A methionine, flanked by two tyrosines and a valine, lies at the heart of this site on Endonuclease I from an Elusimicrobiota bacterium. Facing it is a helical minibinder of 68 residues. All structures and changes in binding described here are computed from modelled interfaces, and none is measured.

Target sequence: MPKNMGGYDYLKAKKFMFSKADNTGCGGRPGVVAFYSQVCVAGNSEYGADYGERGDLNGDGYSDNSMNAEHIWPQGYFNSAYPMKADLHHLAPTFLTPNGMRGSYPFGMAGDAVYATSAGSILSTDGEFEPADAVKGNVARAMLYFVTRYHDRNIDDGMDYREFWTERISMFLRWNRQDPPDAAERRRNDLIETYQGNRNPYVDDPSLAERVGEAAFSRY

Starting binder: SRERRREVLLTVLRFLAEGIDNTDDPEKASKKAKEFLEKIRGLPEYEEVLRKIEEIMERFERRRRARQ

Predicted structure:
Amino acid sequence: MPKNMGGYDYLKAKKFMFSKADNTGCGGRPGVVAFYSQVCVAGNSEYGADYGERGDLNGDGYSDNSMNAEHIWPQGYFNSAYPMKADLHHLAPTFLTPNGMRGSYPFGMAGDAVYATSAGSILSTDGEFEPADAVKGNVARAMLYFVTRYHDRNIDDGMDYREFWTERISMFLRWNRQDPPDAAERRRNDLIETYQGNRNPYVDDPSLAERVGEAAFSRY
Amino acid sequence: SRERRREVLLTVLRFLAEGIDNTDDPEKASKKAKEFLEKIRGLPEYEEVLRKIEEIMERFERRRRARQ
């Protein structure tokens, strides 16, 4: 019997992420695809520590022995407050190095690369993080969801909100159009609903973000 | 901004240092360190972090020698 604790128990949310929501399989075996690296690590563990990169499989010059959860909206900007900290709709499994390289930098289109994975996630010298093409839509839908749900909370502590969010809305709308939800993301939405009782509506209806529109998102 | 670029350089240096300390593939780590140095060589912030870069490279060479 699943417990509906998604908003208030970060450790349980991560366990669900690794063993269920993001355990999409590696070639017929259970496994988790690291978000920014697009490397699949076989396993059916609840623990990120059991999903290690053996050698530099993602091509970034580092070998990570575990995954953790990426907060797509960085948790420092909401002071690690609940329910934002544990909301699976903006968490993703990632190797430690790409997670740390993303840090709290805004998403953007990188003009150069001081760090990159072979899947195409890039940190630029100007401090913009470009996610791999394979997850640009996932990032966009998570960012649009987060602001839709949490715009009335303290989510911009210590941050230039205009630079981080407002100026990038058109980019996120473009990413959503170019990289629509796939079956794995739709199934993820179903599973998260069974865990925490809510859905990301931008995954269910890819046209919704456009109908809401940049002007409305700018007011959030 | 210049402050943002300096922060990015220090972020990458931290992970290079951690990678050197924890690598099981020192030749790949060396390649990535050299690629990083080439990318930053033209940046005005390079001089501000040069001493930290030198420290990382010295640590890396000690580890490489210890493995030979």
């Amino acid at each position: 019997m699943p417990k509906n604790m998604g908003g208030y128990d970060y450790l349980k949310a991560k366990k669900f992420m690794f063993s269920k929501a993001d355990n999409t399989g590696c070639g017929g075996r259970p496994g988790v695809v690291a978000f920014y690296s697009q490397v699949c690590v076989a396993g059916n563990s609840e623990y990120g520590a059991d999903y290690g990169e053996r050698g530099d499989l993602n091509g970034d010059g580092y070998s990570d022995n575990s995954m953790n959860a990426e907060h797509i909206w960085p948790q420092g900007y909401f002071n690690s407050a609940y329910p934002m900290k544990a909301d699976l709709h903006h968490l993703a499994p990632t190797f430690l190095t790409p997670n740390g390289m993303r840090g709290s930098y805004p998403f953007g289109m990188a003009g150069d690369a001081v760090y990159a994975t072979s899947a195409g996630s890039i940190l630029s010298t100007d401090g913009e993080f470009e996610p791999a093409d394979a997850v640009k839509g996932n990032v966009a839908r998570a960012m649009l969801y987060f602001v839709t749900r949490y715009h009335d909370r303290n989510i911009d502590d210590g941050m230039d909100y205009r630079e981080f969010w407002t100026e990038r809305i058109s980019m996120f709308l473009r990413w959503n159009r170019q990289d629509p939800p796939d079956a794995a993301e739709r199934r993820r939405n179903d599973l998260i609903e069974t865990y925490q009782g809510n859905r990301n509506p931008y995954v269910d209806d890819p046209s919704l973000a456009e109908r809401v529109g940049e002007a409305a998102f700018s007011r959030y | 901004s210049r402050e943002r670029r300096r922060e990015v350089l220090l972020t990458v240096l931290r992970f290079l240092a951690e990678g050197i300390d924890n690598t099981d593939d020192p030749e790949k780590a060396s390649k990535k360190a050299k690629e990083f140095l080439e990318k930053i060589r033209g940046l005005p912030e390079y001089e501000e972090v040069l001493r930290k870069i030198e420290e990382i490279m010295e640590r890396f060479e000690r580890r490489r020698r210890a493995r030979q």

That methionine is the target's M101, and its neighbours are Y62, Y105 and V114. The binder's first helix runs across them: V8 meets Y105, L123 and T125, T11 hydrogen-bonds to Y105, V12 touches M101 and V114, and F15 lies against Y62, T97, G100 and M101. Near the start of this helix, R4 and R5 form salt bridges with the target's E163 and D126, respectively. The second helix adds K28, K32, F36 and K39. Each mutant is made from, and compared with, the best design so far, called the working design.

The binder mutation V12->F is predicted to diminish binding. Valine fits against the target's M101 and V114, whereas the phenylalanine mutant finds no reliable placement. The space between these residues probably suits a compact branched side chain better than a ring.

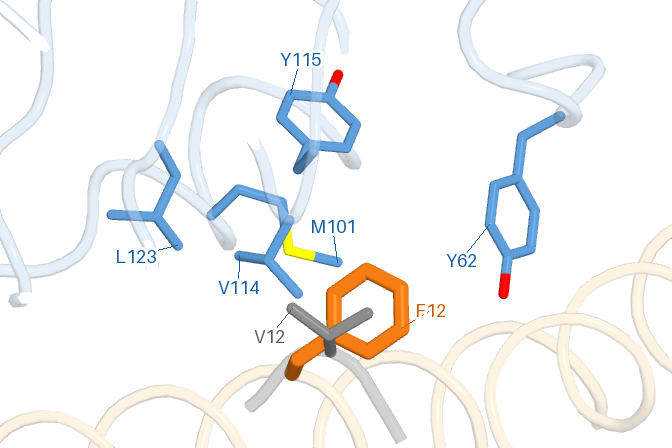
V12->F near target Y62, M101, V114, Y115 and L123, with the old side chain gray, the new one orange and target residues blue. These views use one predicted model apiece and draw its polar contacts as dashes; a bond that most other predictions lack is treated as absent in the text.

With F36->M, in the second helix, the modelled interface improves. Phenylalanine rests on the target's V114, while methionine reaches M101 and Y115, perhaps because a flexible chain follows this surface more easily. Binder E7 also gains contact with Y105, and R4 lets go of Y105 and G127. This mutant becomes the working design.

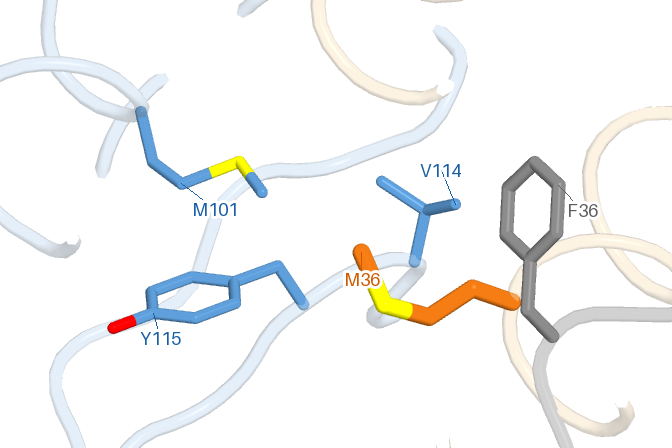
F36->M beside target M101, V114 and Y115.

K39->E is predicted to be very harmful. The binder's lysine lays its long hydrocarbon stem on the target's V114, and with glutamate the complex cannot be modelled with confidence. A shorter, acidic side chain may cover the valine poorly and be repelled by the target's nearby D112.

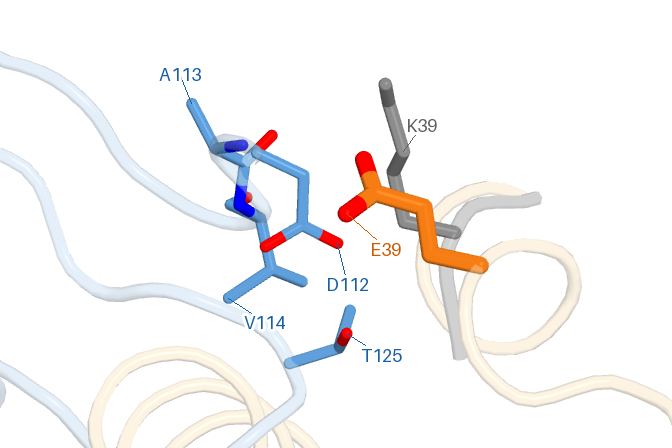
K39->E, overlaid on the earlier pose, with target D112, A113, V114 and T125.

Predicted affinity is much lower for L43->N. This leucine, in the loop after the binder's second helix, leans on the target's T125, and the mutant has no dependable binding mode. A small polar amide presumably cannot replace the nonpolar contact, though it might also disturb the loop itself.

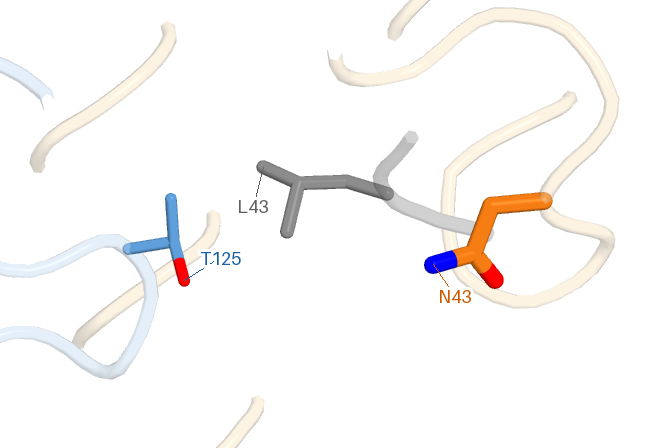
L43->N, superimposed on the earlier pose, next to target T125.

The G19->D mutant underperforms in silico. Glycine, late in the binder's first helix, only grazes the target's Y62, and aspartate makes fuller contact. Binder R4 trades P106 for its former partners Y105 and G127, while E7 leaves Y105 and K32 loses a hydrogen bond to the G59 backbone. The added contact may not repay the cost of holding a carboxylate against an aromatic ring.

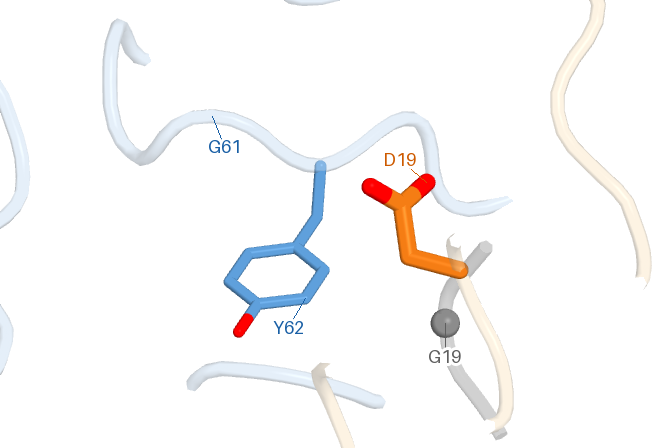
G19->D with target G61 and Y62.

On making K32->Y, the modelled interface deteriorates sharply. The binder's lysine lies along the target's D60 and G61 and donates a hydrogen bond to the backbone of G59. With tyrosine, no convincing complex emerges. This acidic, glycine-rich loop seems to suit a flexible chain with a positive tip far better than a rigid ring.

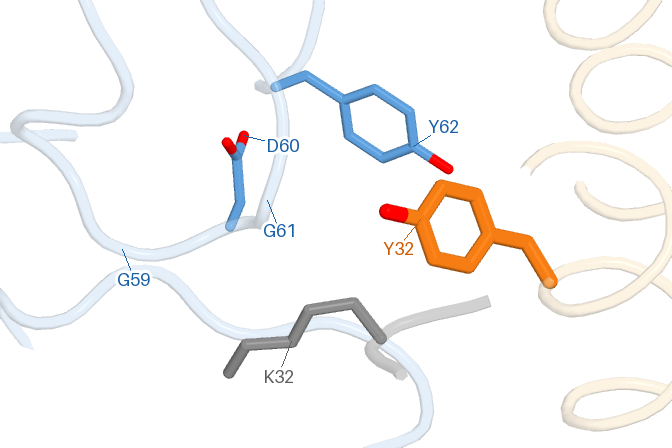
K32->Y, placed on the earlier pose, beside target G59, D60, G61 and Y62.

I20->F, in the first helix, lowers predicted affinity. Both side chains merely brush the target's Y62, so the extra bulk adds little. Binder K28 picks up G61 and M36 picks up V114, but L43 slips off T125. These scattered changes offer no clear explanation.

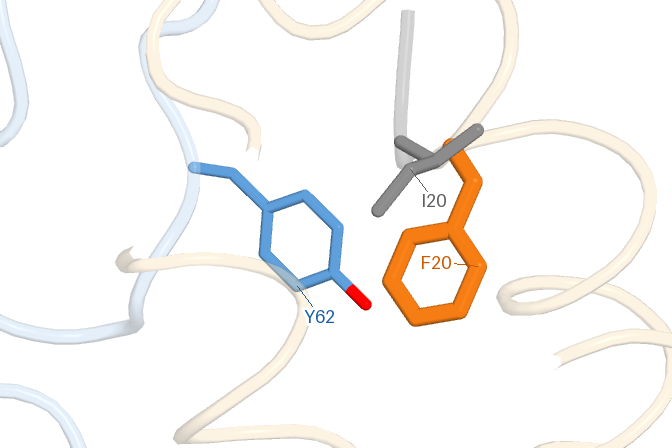
I20->F near target Y62.

F15->W is predicted to be harmful. The binder's phenylalanine sits on the target helix bearing T97, G100 and M101, where the glycine leaves room for a ring to come close. The tryptophan mutant cannot be placed reliably, which suggests that a double ring outgrows this space.

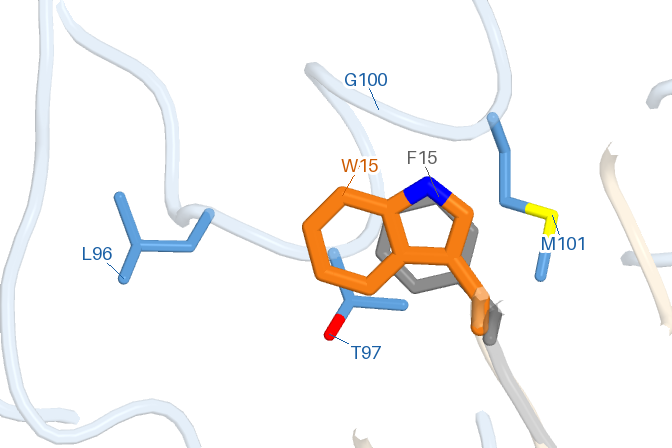
F15->W against target L96, T97, G100 and M101.

One position along the binder, L16->F underperforms badly in silico. Leucine makes only glancing contact with the target's Y62, yet replacing it leaves the binding mode uncertain. So slight a contact hardly explains the result, and the ring may instead upset the packing between the binder's helices.

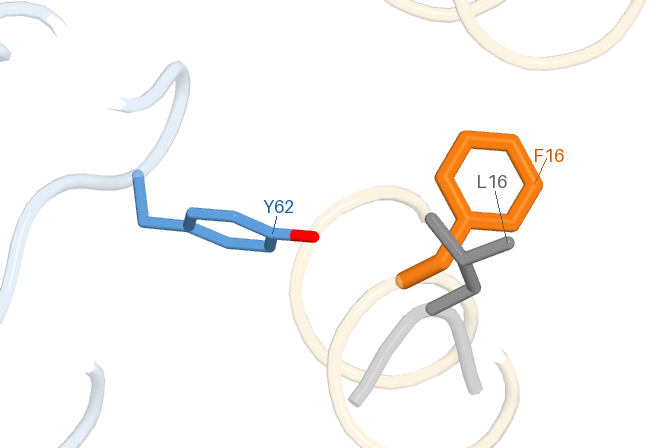
L16->F near target Y62.

M36->A is predicted to diminish binding greatly. The binder's methionine extends to the target's M101 and Y115, beyond the reach of a methyl group, and the alanine mutant yields no trustworthy complex. The position appears to need a sizeable nonpolar side chain.

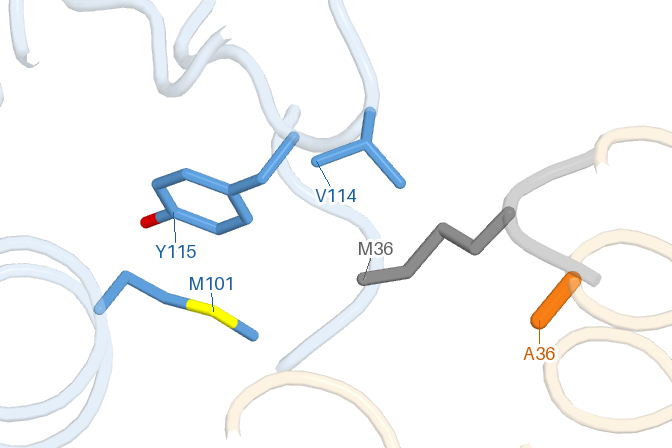
M36->A with target M101, V114 and Y115.

G19->F is predicted to boost binding. Where glycine scarcely reaches the target's Y62, phenylalanine settles against it. Binder R4 regains Y105 and G127, while E7 and T11 lose packing with Y105 and K28 loses its salt bridge to D56. Aspartate also contacted Y62 and restored those R4 contacts, so the benefit probably comes from pairing the tyrosine with a nonpolar ring. The mutation joins M36 in the working design.

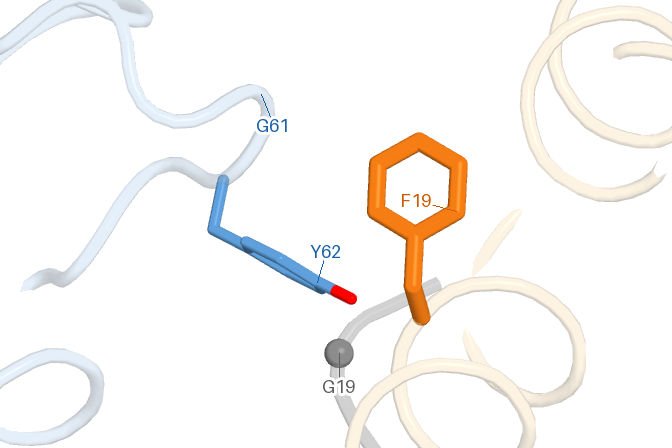
G19->F beside target G61 and Y62.

With E7->S, predicted affinity is lower. The serine keeps this binder position's backbone hydrogen bond to the target's Y105 and adds packing and further hydrogen bonding there, while I40 gains V114. However, V8 loses L123, V12 loses M101, K32 loses its bond to the G61 backbone, and R4 approaches the target's like-charged R168. The local gain seems to be outweighed by a poorer fit elsewhere.

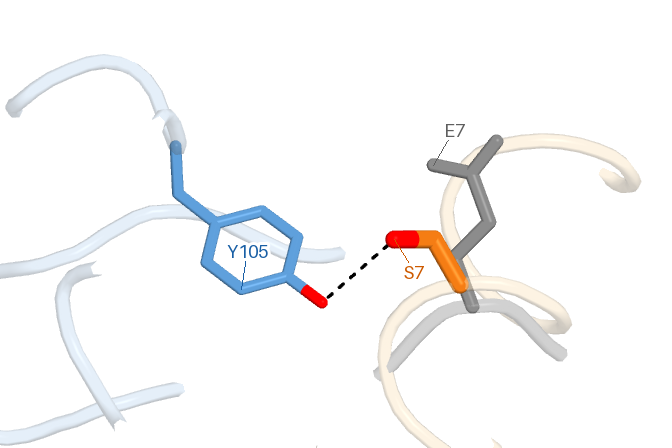
E7->S next to target Y105.

The modelled interface deteriorates severely with R4->E. The binder's arginine rests against the target's Y105 and G127, hydrogen-bonds to the G127 backbone and pairs with E163. The glutamate mutant has no well-defined placement. Its carboxylate cannot donate that hydrogen bond and would likely be repelled by E163.

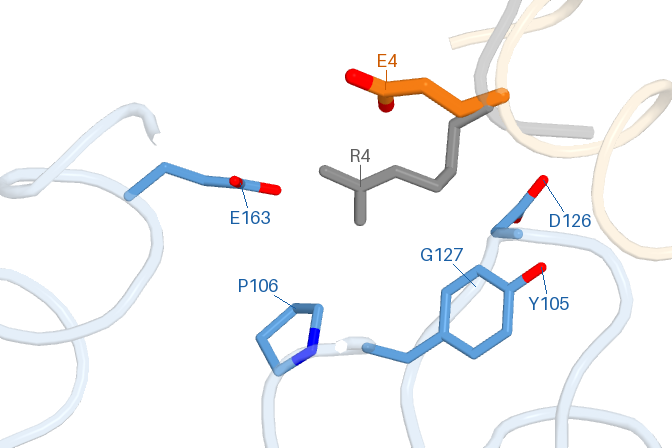
R4->E, overlaid on the earlier pose, with target Y105, P106, D126, G127 and E163.

L50->K outperforms the working design in silico. Neither residue, in the binder's third helix, makes lasting contact with the target, and the only change at the interface is the loss of the salt bridge from R5 to the target's D126. The contacts do not account for the gain, which might reflect the binder's fold or overall charge. K50 is carried forward with F19 and M36.

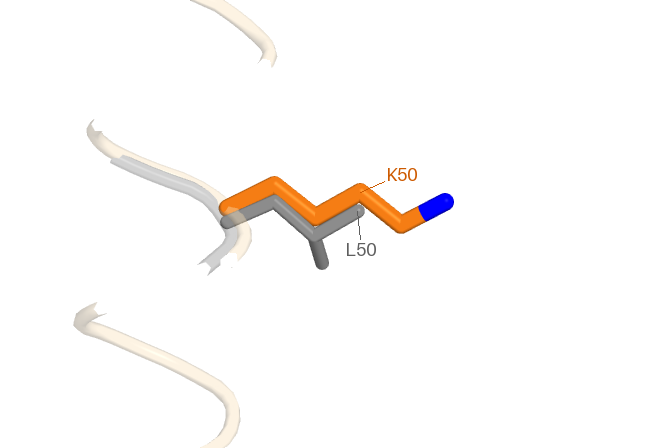
L50->K, with no target residue close enough to draw.

K34->E is predicted to be harmless, leaving binding about the same. This position in the binder's second helix stays clear of the target with either residue, which probably explains why it tolerates a charge reversal. The working design keeps its lysine.

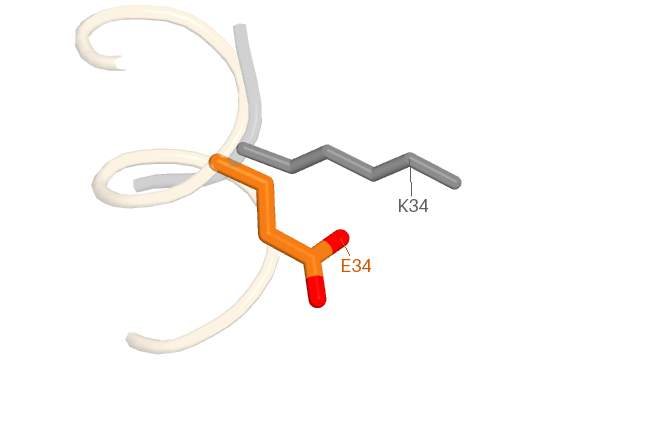
K34->E, with no target residue within drawing range.

K39->H is predicted to diminish binding. Histidine preserves the contact with the target's V114 and adds a hydrogen bond to the A113 backbone, while binder K32 gains one to the D60 backbone. These additions do not explain a loss. Since glutamate also fares worse here, lysine's length or dependable positive charge may be what counts.

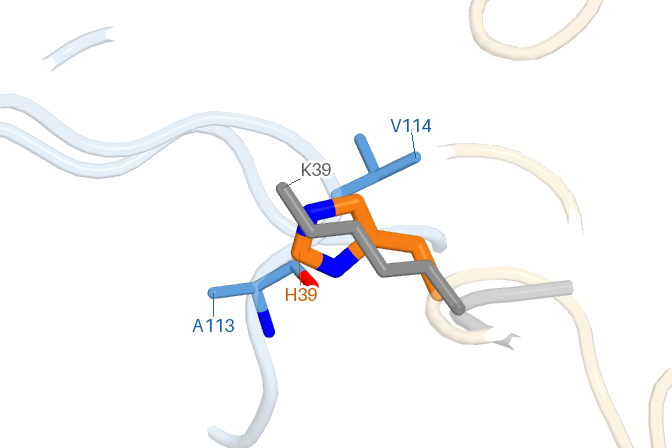
K39->H with target A113 and V114.

M36->L leaves predicted affinity essentially unchanged. In the current working design, the binder's methionine only skims the target's V114, and leucine does the same. Taken with phenylalanine and alanine, this suggests that a medium-sized aliphatic side chain matters more than the sulfur or any particular target contact. Methionine stays.

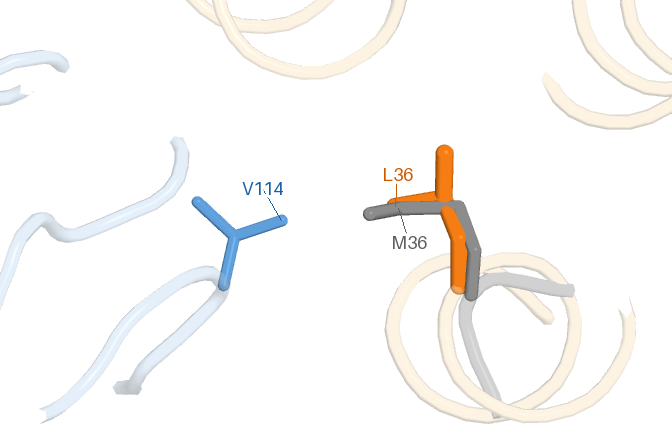
M36->L near target V114.

Predicted affinity is far lower with R5->D. The binder's arginine now lies against the target's T125, and the aspartate mutant gives no credible complex. The earlier salt bridge to D126 proved dispensable, so the likelier causes are the lost packing and a negative charge placed close to that target aspartate.

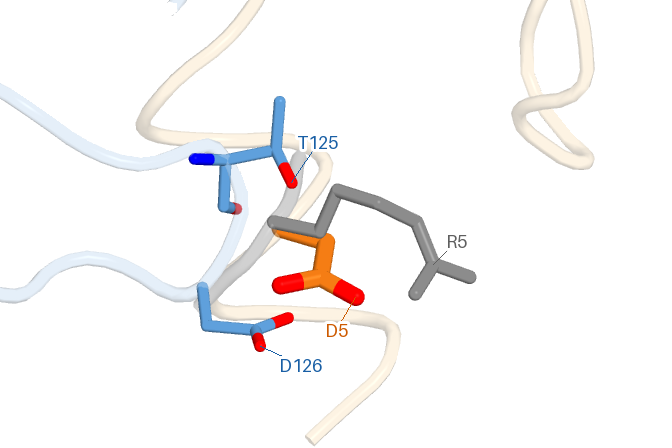
R5->D, superimposed on the earlier pose, beside target T125 and D126.

The best design overall carries G19->F/F36->M/L50->K. It is predicted to bind far better than the starting binder, and its interface is modelled with confidence.

Final binder: SRERRREVLLTVLRFLAEFIDNTDDPEKASKKAKEMLEKIRGLPEYEEVKRKIEEIMERFERRRRARQ

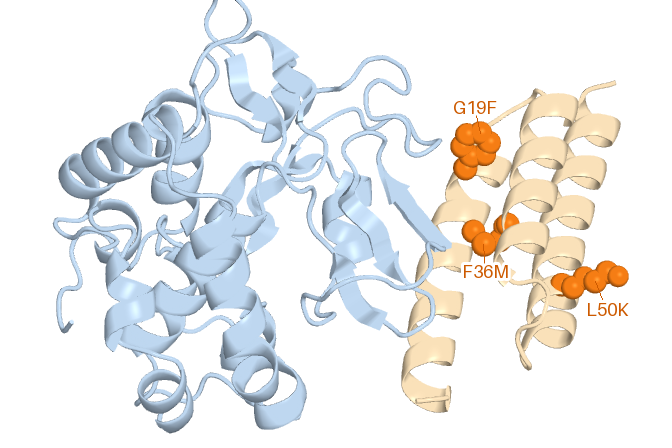
The whole final complex, with the target pale blue, the binder pale orange and the side chains that differ from the start as orange spheres.

For this target, the predictions favor a first helix with closely fitted nonpolar side chains. Binder V8 covers Y105, L123 and T125, V12 covers M101 and V114, and T11 supplies a hydrogen bond to Y105. Phenylalanine suits position 15, over the target's G100 and M101, and position 19, against Y62. Behind this helix, the models prefer methionine or leucine at binder position 36 and leucine at 43, next to the target's T125.

Around that core, the predictions favor long, positive binder side chains: R4 at the target's G127 and E163, R5 at T125, K32 along the loop from G59 to Y62, and K39 over V114. Lysine is also preferred at binder position 50, for reasons the interface does not reveal. The changes to avoid are acidic residues at binder positions 4, 5, 19 and 39, added aromatic bulk at 12, 15, 16, 20 and 32, and small or polar replacements at 36 and 43. Extra hydrogen bonds are no guarantee either, since both serine at 7 and histidine at 39 add them and still lower predicted affinity.